The target was a YCII-related domain-containing protein.

Target sequence: MQYLLSVIDDTPDSGTPEEMVDIDVFNEALQTGGHWVFAGGLGGPDTATVIDGRGAQAVFTDGPFVETKEWLSGFWIIEAPDLDAALKLAAAGSKACNRRVEVRPFL

Starting nanobody, numbered sequentially along the chain: QVQLVETGGGLVQPGGSLRLSCTASGFTFKFSNMNWVRQAPGKGLEWLSGINGQNGNTYYADSVKGRFTISRDNAKNTLYLQMNSLQPDDTAVYFCAKSYFGLIGFSGDEDRYSYWGQGTQVTVSS

Folding the sequences together gives this model.
């Protein structure tokens, strides 16, 4: 079963040297444990563009789809046997990146 | 214990070619972003090329684009650099380096890399 682990950020200044090391250690644990599918960091909300192509002409709007105090700064896609296993991995990921992590199962 | 071991350096005439290899151990190579970086005599570190571990996308510095090709063999835990049309100013020690997650090098700054090889000497001379 695959799960999306979304990193929730509320601070513009992220990615300290200590966090980078801790994330690498956590990533290696996911990889050696067979849980790694894919992961990535994301640009902040100011790099976003919203595209609405439902009309006759596409509409492009700079910025995030909703202005909020929190945003997604990165993610993991993991393989885990069940939700309990995914939550344990997410807790380790949350500690490693020093951010809250939302867990959602794939359909 | 993490190890990166470069081989394939040597003496070559201008216009010649060399293929560098870097064998990795002690980490999961197939998901890692890997880079080649060089240091010419008396100069700082220069990033040359990177390859993303997840999608295989390759990146090149302008100074080597079109002449150098980065590749990897995940079954052998080996990174390669094919260097063609070598010139005397390509003379340097060539290093294999692993980026921290989410980074491709794009820089000679040591702080962007979690592990380094010991380097292999490439000398381009008549």
């Amino acid at each position: 079963m695959q799960y999306l682990l979304s990193v929730i950020d509320d601070t513009p200044d992220s990615g300290t040297p200590e966090e980078m090391v801790d994330i690498d250690v956590f990533n290696e644990a996911l990889q050696t444990g067979g849980h790694w599918v894919f992961a990535g960091g994301l640009g902040g909300p100011d790099t976003a563009t919203v595209i609405d192509g439902r009309g006759a002409q596409a509409v492009f709007t700079d910025g995030p789809f909703v202005e909020t105090k929190e945003w997604l700064s990165g993610f993991w896609i993991i393989e885990a046997p069940d939700l309990d296993a995914a939550l344990k991995l997410a807790a380790a990921g949350s500690k490693a990146c020093n951010r809250r992590v939302e867990v959602r199962p794939f359909l | 214990q993490v190890q990166l071991v470069e081989t394939g350096g040597g003496l070559v005439q201008p216009g010649g070619s060399l293929r560098l290899s870097c064998t990795a151990s002690g980490f999961t190579f197939k998901f890692s972003n890997m880079n080649w970086v060089r240091q010419a005599p008396g100069k700082g570190l220069e990033w040359l090329s990177g390859i993303n571990g997840q999608n295989g996308n390759t990146y090149y510095a302008d100074s080597v684009k079109g002449r150098f090709t980065i590749s990897r063999d995940n079954a052998k835990n080996t990174l390669y650099l094919q260097m063609n049309s070598l010139q005397p100013d390509d003379t340097a020690v060539y290093f294999c380096a692993k980026s921290y997650f989410g980074l491709i090098g794009f820089s000679g700054d040591e702080d962007r890399y979690s592990y380094w090889g010991q380097g292999t000497q490439v000398t381009v001379s008549s």

Every structure and change in binding described here came from computation, not measurement.

The first round combined F27P, F31N and Y100H. Upon these replacements, the complex was predicted to form less readily, so the starting design remained the template. In CDR1, binder Phe27 had grazed target Glu28, and Phe31 had rested on target Gln31 and Trp36. In CDR3, Tyr100 had covered target Met20 and Val21. The variant could not be placed reliably, but shrinking these aromatic side chains plausibly removed useful packing surface.

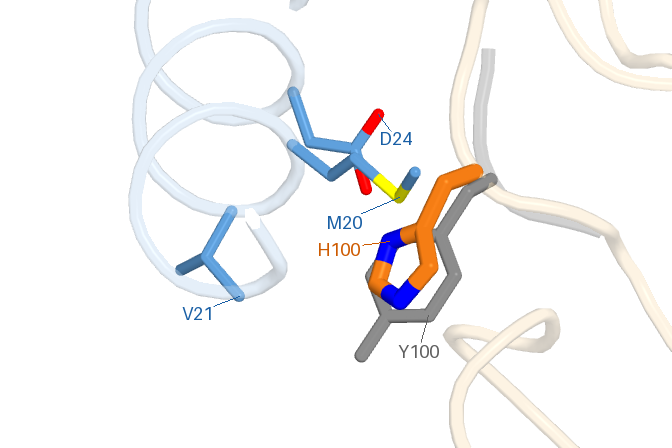
Y100H beside target Met20, Val21 and Asp24, with the old side chain gray, the new one orange and target residues blue. The close-ups each come from a single predicted structure, whose polar contacts are dashed; the discussion ignores those that don't recur across predictions.

The model said that Q54M with Y100V greatly weakened the interface. In CDR2, Gln54 had lain against target Trp36 and Phe38, hydrogen-bonding to Trp36 and the Ala39 backbone. Methionine lacks the amide for those bonds, and valine has less reach than tyrosine. With no dependable structure, either loss could have been responsible.

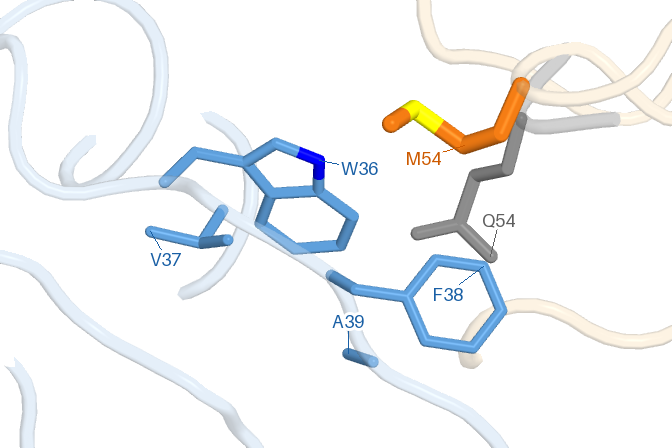
Q54M with target Trp36, Val37, Phe38 and Ala39.

Once F31L and F101Y were introduced, the predicted interaction weakened sharply, leaving the binder's position uncertain. Binder Phe101 had sat against target Trp36, Ala39 and Gly40, its backbone bonded to target Asp24. An added hydroxyl may have fitted poorly there, while leucine at binder position 31 removed another ring from beside Trp36.

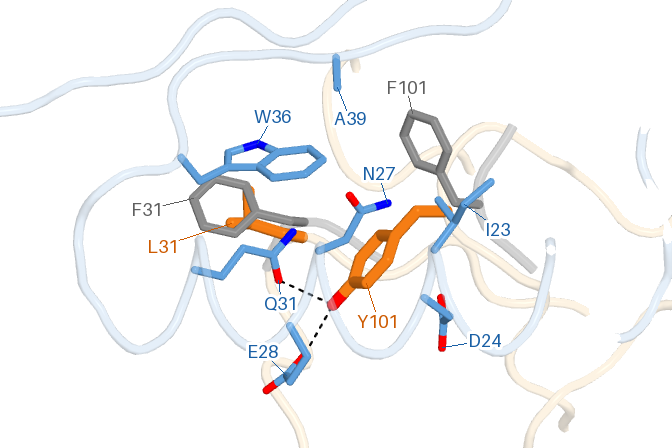
F101Y and F31L among target residues including Asp24, Gln31, Trp36 and Ala39.

When F27N and S114G were modeled, the complex was severely destabilized and no clear arrangement emerged. Binder Phe27 and Ser114 had only brushed target Glu28 and Asp24, respectively, so the contacts did not explain the loss. These residues perhaps supported the binder's own loops.

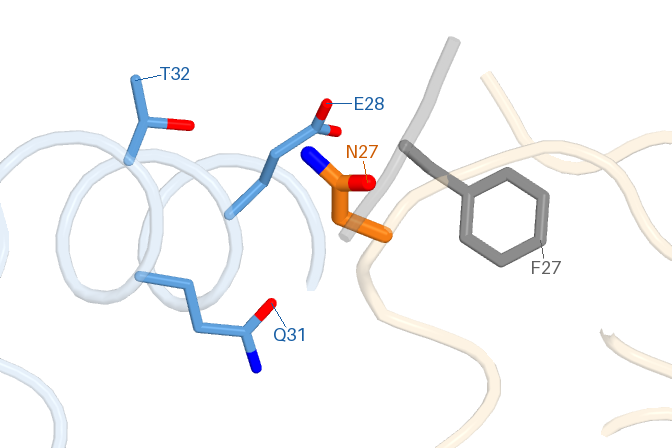
F27N near target Glu28, Gln31 and Thr32.

Q54L with Y100F yielded a binder expected to grip far less firmly than the template. Its placement was unresolved, but leucine could not have made the side-chain hydrogen bonds of binder Gln54, whereas phenylalanine preserved the ring that had met target Met20 and Val21. Chemistry therefore cast more suspicion on Q54L.

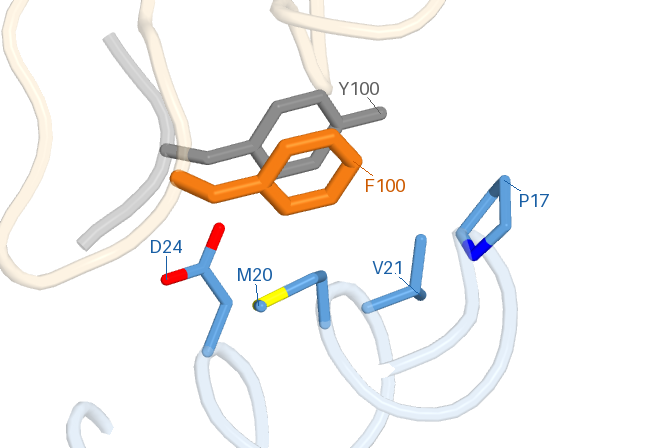
Y100F with target Pro17, Met20, Val21 and Asp24.

Upon T28L and F101V, the modeled complex formed about as readily, and the template stayed. Binder Leu28 touched target Glu28 and Gln31 without threonine's hydrogen bonds to Glu28, and Val101 retained only target Ala39. The binder also shifted: its Gln54 lost the bond to target Trp36, its Gly102 gained a backbone bond with target Gly41, and its Leu103 reached target Ile23 and Gly40. These gains may have offset the losses.

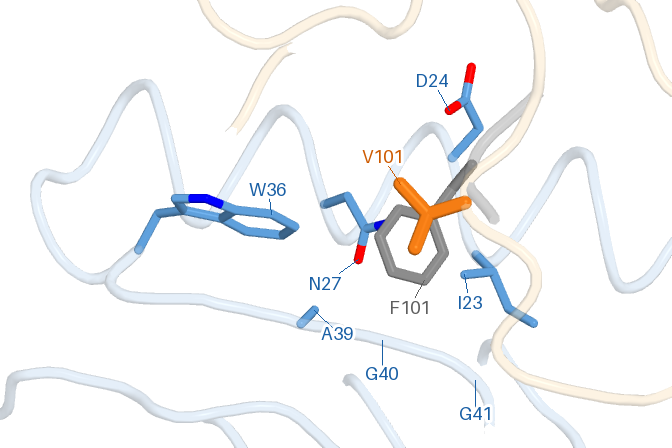
F101V among target residues including Asp24, Trp36, Ala39 and Gly40.

According to the model, Y100F, S107P and R112E together strengthened the interface, and this variant became the template. Binder Phe100 still covered target Met20 and Val21, nonpolar side chains with little use for a hydroxyl. Pro107, like the serine before it, made no lasting contact, while Glu112 reached target Met20 as arginine had not. The binder moved, bringing its Leu103 against target Ile23. No single replacement could be credited, though Phe100's presence here pointed further to Q54L as the earlier problem.

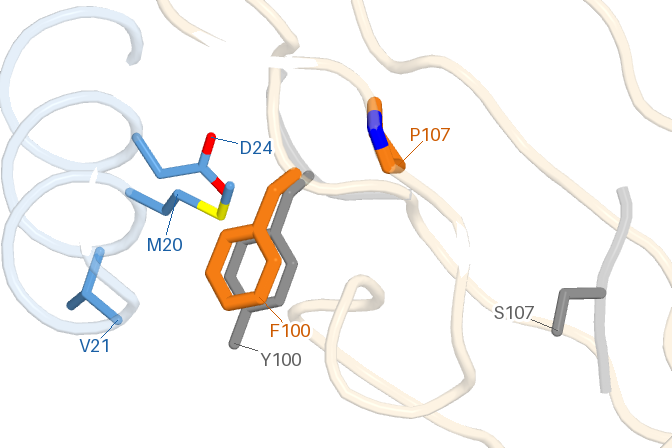
Y100F and S107P with target Met20, Val21 and Asp24.

Once F100L and I104R were introduced, the computed interaction became much weaker, with no trustworthy placement. Binder Ile104 had nestled against target Gly15, Ile23 and Arg99, so an arginine there may have brought like charges together. Losing the binder's ring over target Met20 and Val21 could have added to the cost.

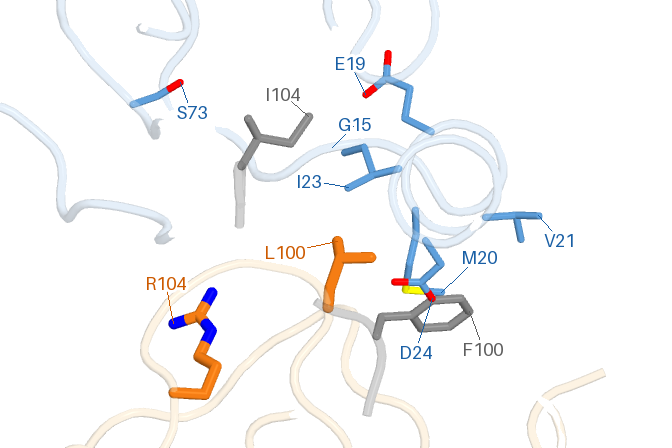
F100L and I104R near target residues including Gly15, Met20, Val21 and Ile23.

When I104F and F106G were modeled, the complex was stabilized, and both entered the template. Binder Phe104 kept isoleucine's contacts and extended to target Ser14 and Cys97. Binder Phe106 had only skimmed Ser14, so glycine gave up little. The larger side chain at 104 may have filled the site better, or glycine may have let the loop settle more comfortably.

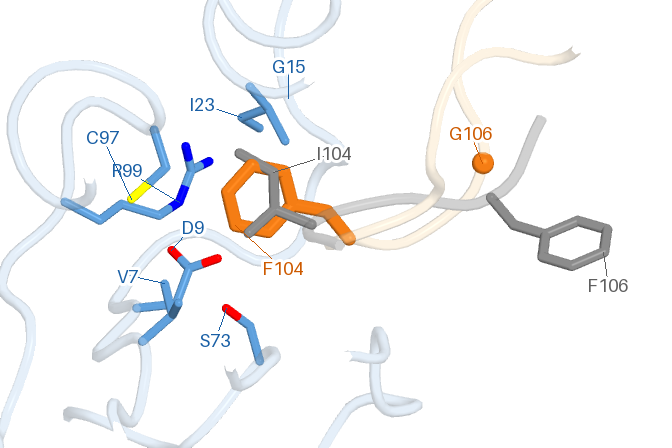
I104F and F106G near target residues including Gly15, Ile23, Cys97 and Arg99.

Q54N with E112G yielded a binder predicted to hold the target far less firmly than the template did. Binder Asn54 still touched target Phe38 but lost the packing against Trp36 and the bond to the Ala39 backbone, probably because its amide sat on a shorter arm. Binder Glu112 no longer had a consistent target contact in this template, and glycine made none either.

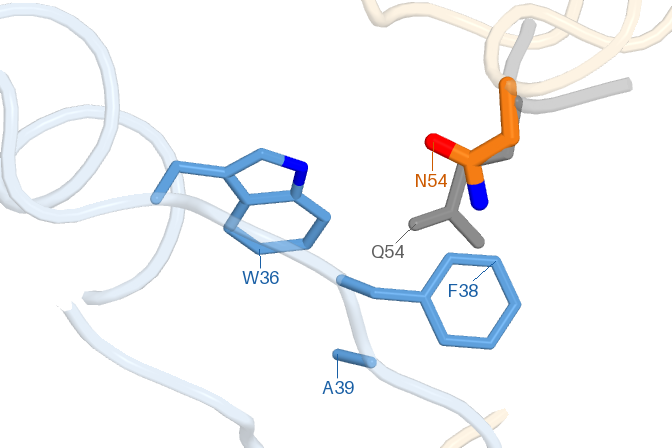
Q54N with target Trp36, Phe38 and Ala39.

The next round combined Q54N, P107L and S114A. Upon these changes, the complex was expected to form much less readily. Binder Asn54 again kept only target Phe38. Leu107 gained a contact with target Met20, and Ala114 lost serine's faint touch on target Asp24. The shared replacement made Q54N the likeliest cause in both rounds, although it was never tested alone.

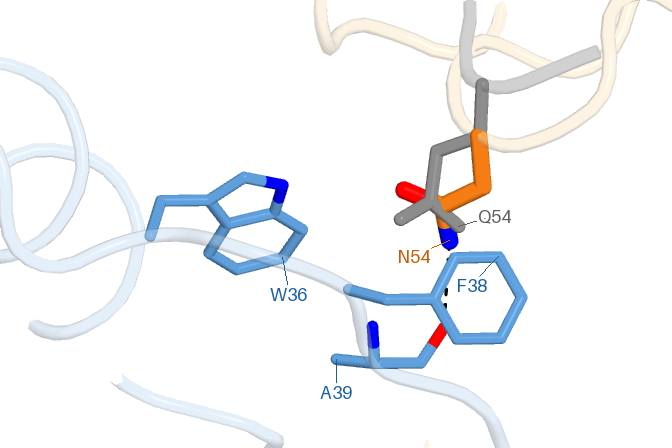
Q54N beside target Trp36, Phe38 and Ala39.

The model indicated that F27Y with L103F left the interface about as strong, and neither was carried forward. Binder Tyr27 grazed target Glu28 just as phenylalanine had. Phe103 kept leucine's contacts with target Val7, Ile23, Gly74 and Trp76 and added Gly40 and Phe75. This hydrophobic patch apparently had room for a ring, but touching more residues brought no evident benefit.

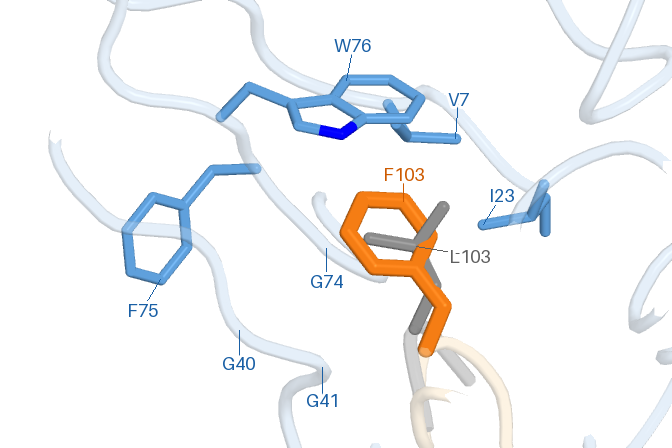
L103F among target residues including Val7, Ile23, Phe75 and Trp76.

Once F104Q and G106H were in place, the predicted interaction weakened. Binder Gln104 held none of phenylalanine's contacts, and His106 found no partner on the target. As the binder shifted, its Ser114 gained a hydrogen bond to target Asp24, but its Gly102 lost the backbone bond with target Gly41 and its Leu103 left target Val7 and Ile23. A nonpolar side chain at 104 may thus have helped seat the neighboring loop residues.

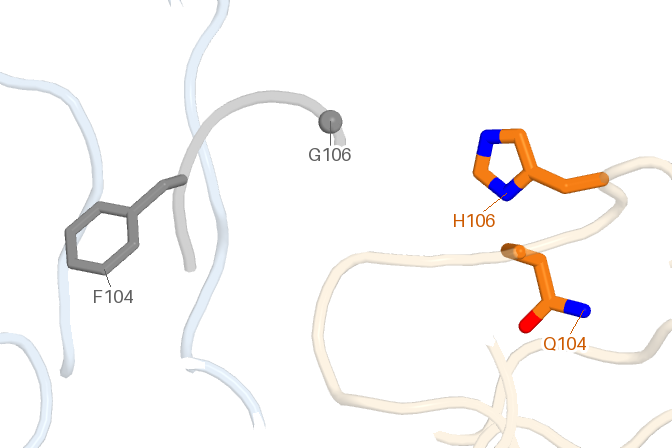
F104Q and G106H, with the old binder laid onto the new pose and no target residue close enough to draw.

When G102Q and F104I were modeled, the complex was stabilized, making this the new template. Binder Gln102 kept glycine's backbone bond with target Gly41. The restored Ile104 touched target Val7, Gly15 and Arg99, giving up Ser14, Ile23 and Cys97, while binder Leu103 released target Val7 and Gly74. In exchange, binder Gly105 formed backbone-to-backbone hydrogen bonds with target Ser14 and Gly15. That pairing plausibly outweighed the lost packing, though either replacement could have enabled it.

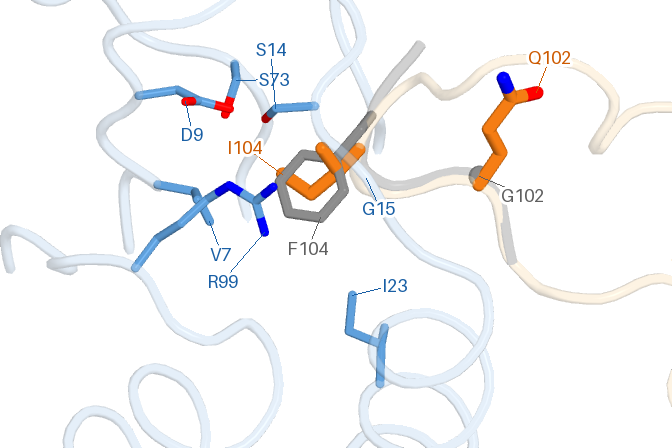
F104I and G102Q near target residues including Val7, Ser14, Gly15 and Arg99.

S99R with L103H yielded a binder whose computed grip was far weaker than the template's and whose position was unclear. Binder Ser99 had lightly touched target Asp24, and Leu103 had leaned on target Ile23 and Trp76. Arginine may have been too bulky despite the nearby negative charge, and histidine too polar for a patch that had accepted leucine and phenylalanine.

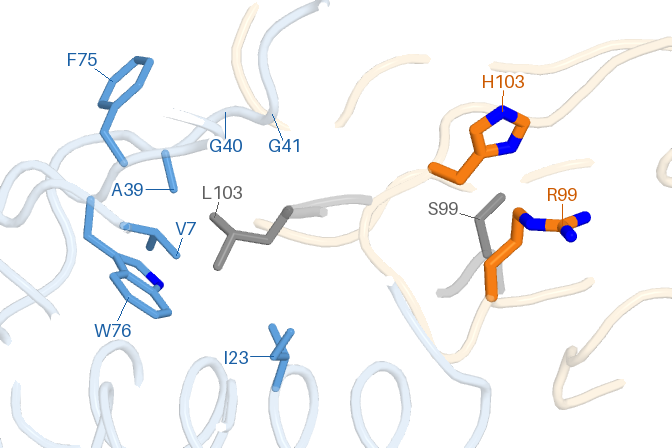
L103H and S99R laid onto the earlier design's pose, near target residues including Val7, Ile23 and Trp76.

Upon F31H, K98F and G106N, the complex was predicted to form far less readily, and no reliable structure resulted. Binder Lys98 had made a salt bridge with target Asp24, which phenylalanine could not reproduce. His31 offered a more polar ring to target Gln31 and Trp36, and Asn106 replaced a glycine that had skirted target Asp13 and Gly15. The lost charge pair was a reasonable suspect, but was not isolated.

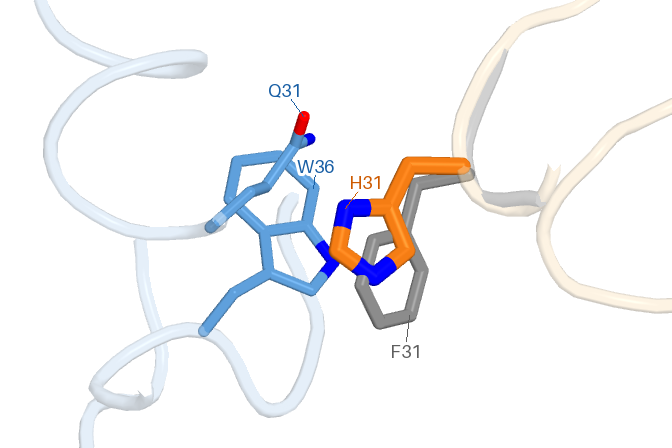
F31H laid onto the earlier design's pose, with target Gln31 and Trp36.

The model said that Q54N with I104F weakened the interface. This time binder Asn54 preserved both the contact with target Phe38 and the bond to Ala39. Phe104 added target Ile23, Ser73 and Cys97 to isoleucine's contacts, and binder Leu103 regained target Val7. The contacts did not account for the decline, although the surviving bond might explain why it was milder than in the earlier Q54N rounds.

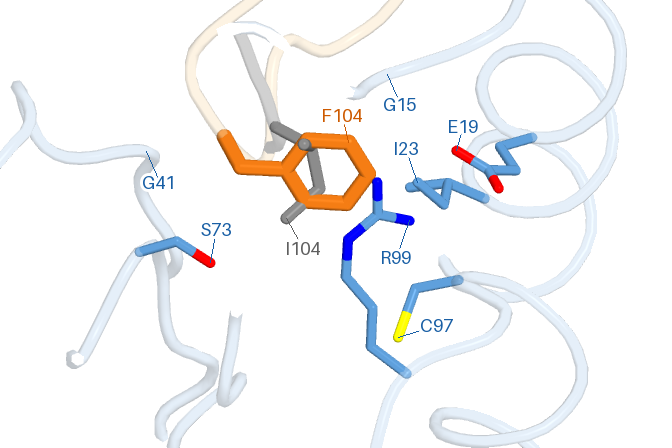
I104F among target residues including Ile23, Ser73, Cys97 and Arg99.

Once Q54V and G105H were introduced, the modeled interaction weakened greatly. Binder Val54 touched target Phe38 but lost the bond to Ala39. His105 maintained the backbone bonds with target Ser14 and Gly15, while binder Ile104 traded target Val7 for Ile23. The missing hydrogen bond seemed the clearest cause, though histidine might also have strained the loop.

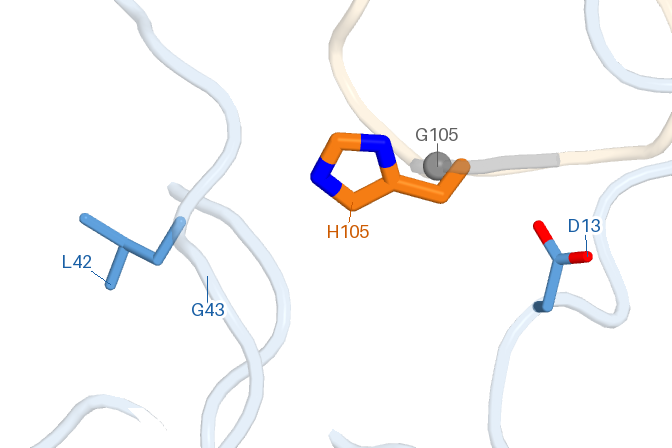
G105H with target Asp13, Leu42 and Gly43.

When Q54F, F100L and G106N were modeled, the complex was strongly destabilized. Binder Phe54 met target Phe38 without bonding to Ala39, Leu100 exchanged target Val21 for Asp24 while keeping Met20, and binder Phe101 lost its backbone bond to Asp24. New contacts from binder Asn106 to target Gly15 and from binder Tyr113 to target Pro17 apparently could not compensate.

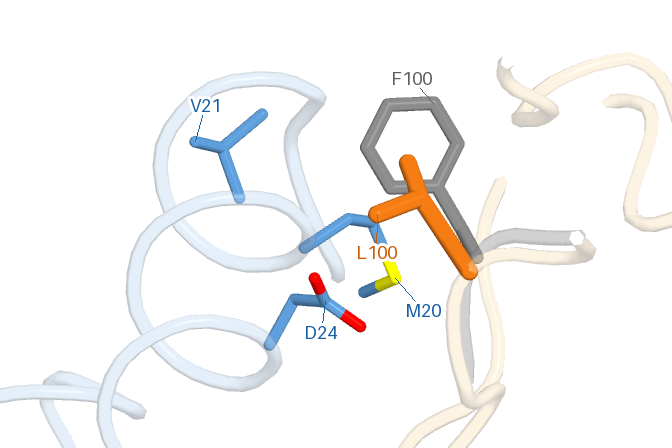
F100L with target Met20, Val21 and Asp24.

The best design overall was the template from the G102Q and F104I round. It differed from the start by Y100F, G102Q, F106G, S107P and R112E and was predicted to bind far better, with moderate confidence in its modeled interface.

Final sequence: QVQLVETGGGLVQPGGSLRLSCTASGFTFKFSNMNWVRQAPGKGLEWLSGINGQNGNTYYADSVKGRFTISRDNAKNTLYLQMNSLQPDDTAVYFCAKSFFQLIGGPGDEDEYSYWGQGTQVTVSS

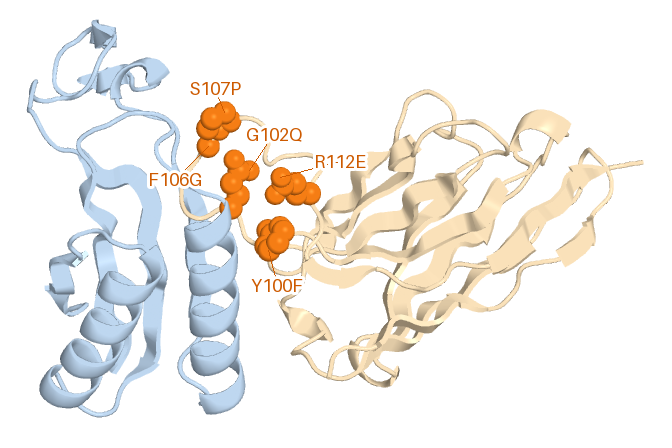
The whole final complex, with the target pale blue, the binder pale orange and side chains differing from the start as orange spheres.

Taken together, the predictions favored a binder that engaged both the target's helix and its neighboring strands. Along the helix, that meant binder Thr28 hydrogen-bonding to target Glu28, a positive Lys98 facing target Asp24, and an aromatic ring at 100 over target Met20 and Val21. Binder Phe31 and Phe101 supplied rings against target Trp36, although Val101 was tolerated alongside Leu28 in a shifted arrangement. At binder position 54 they favored glutamine, long and polar enough to lie on target Phe38 and bond to the Ala39 backbone; every variant replacing it fared worse, always in company with other changes.

Further along CDR3, the predictions favored backbone pairing from binder 102 to target Gly41 and from binder 105 to target Ser14 and Gly15. Between those anchors they preferred hydrophobic side chains, leucine or phenylalanine at 103 and isoleucine or phenylalanine at 104, with glycine nearby at 106. They argued against combinations that put polar or charged residues at 103 or 104, removed the charge at 98, or stripped the aromatic ring from 27, 31 or 100, and they did not reliably reward extra packing.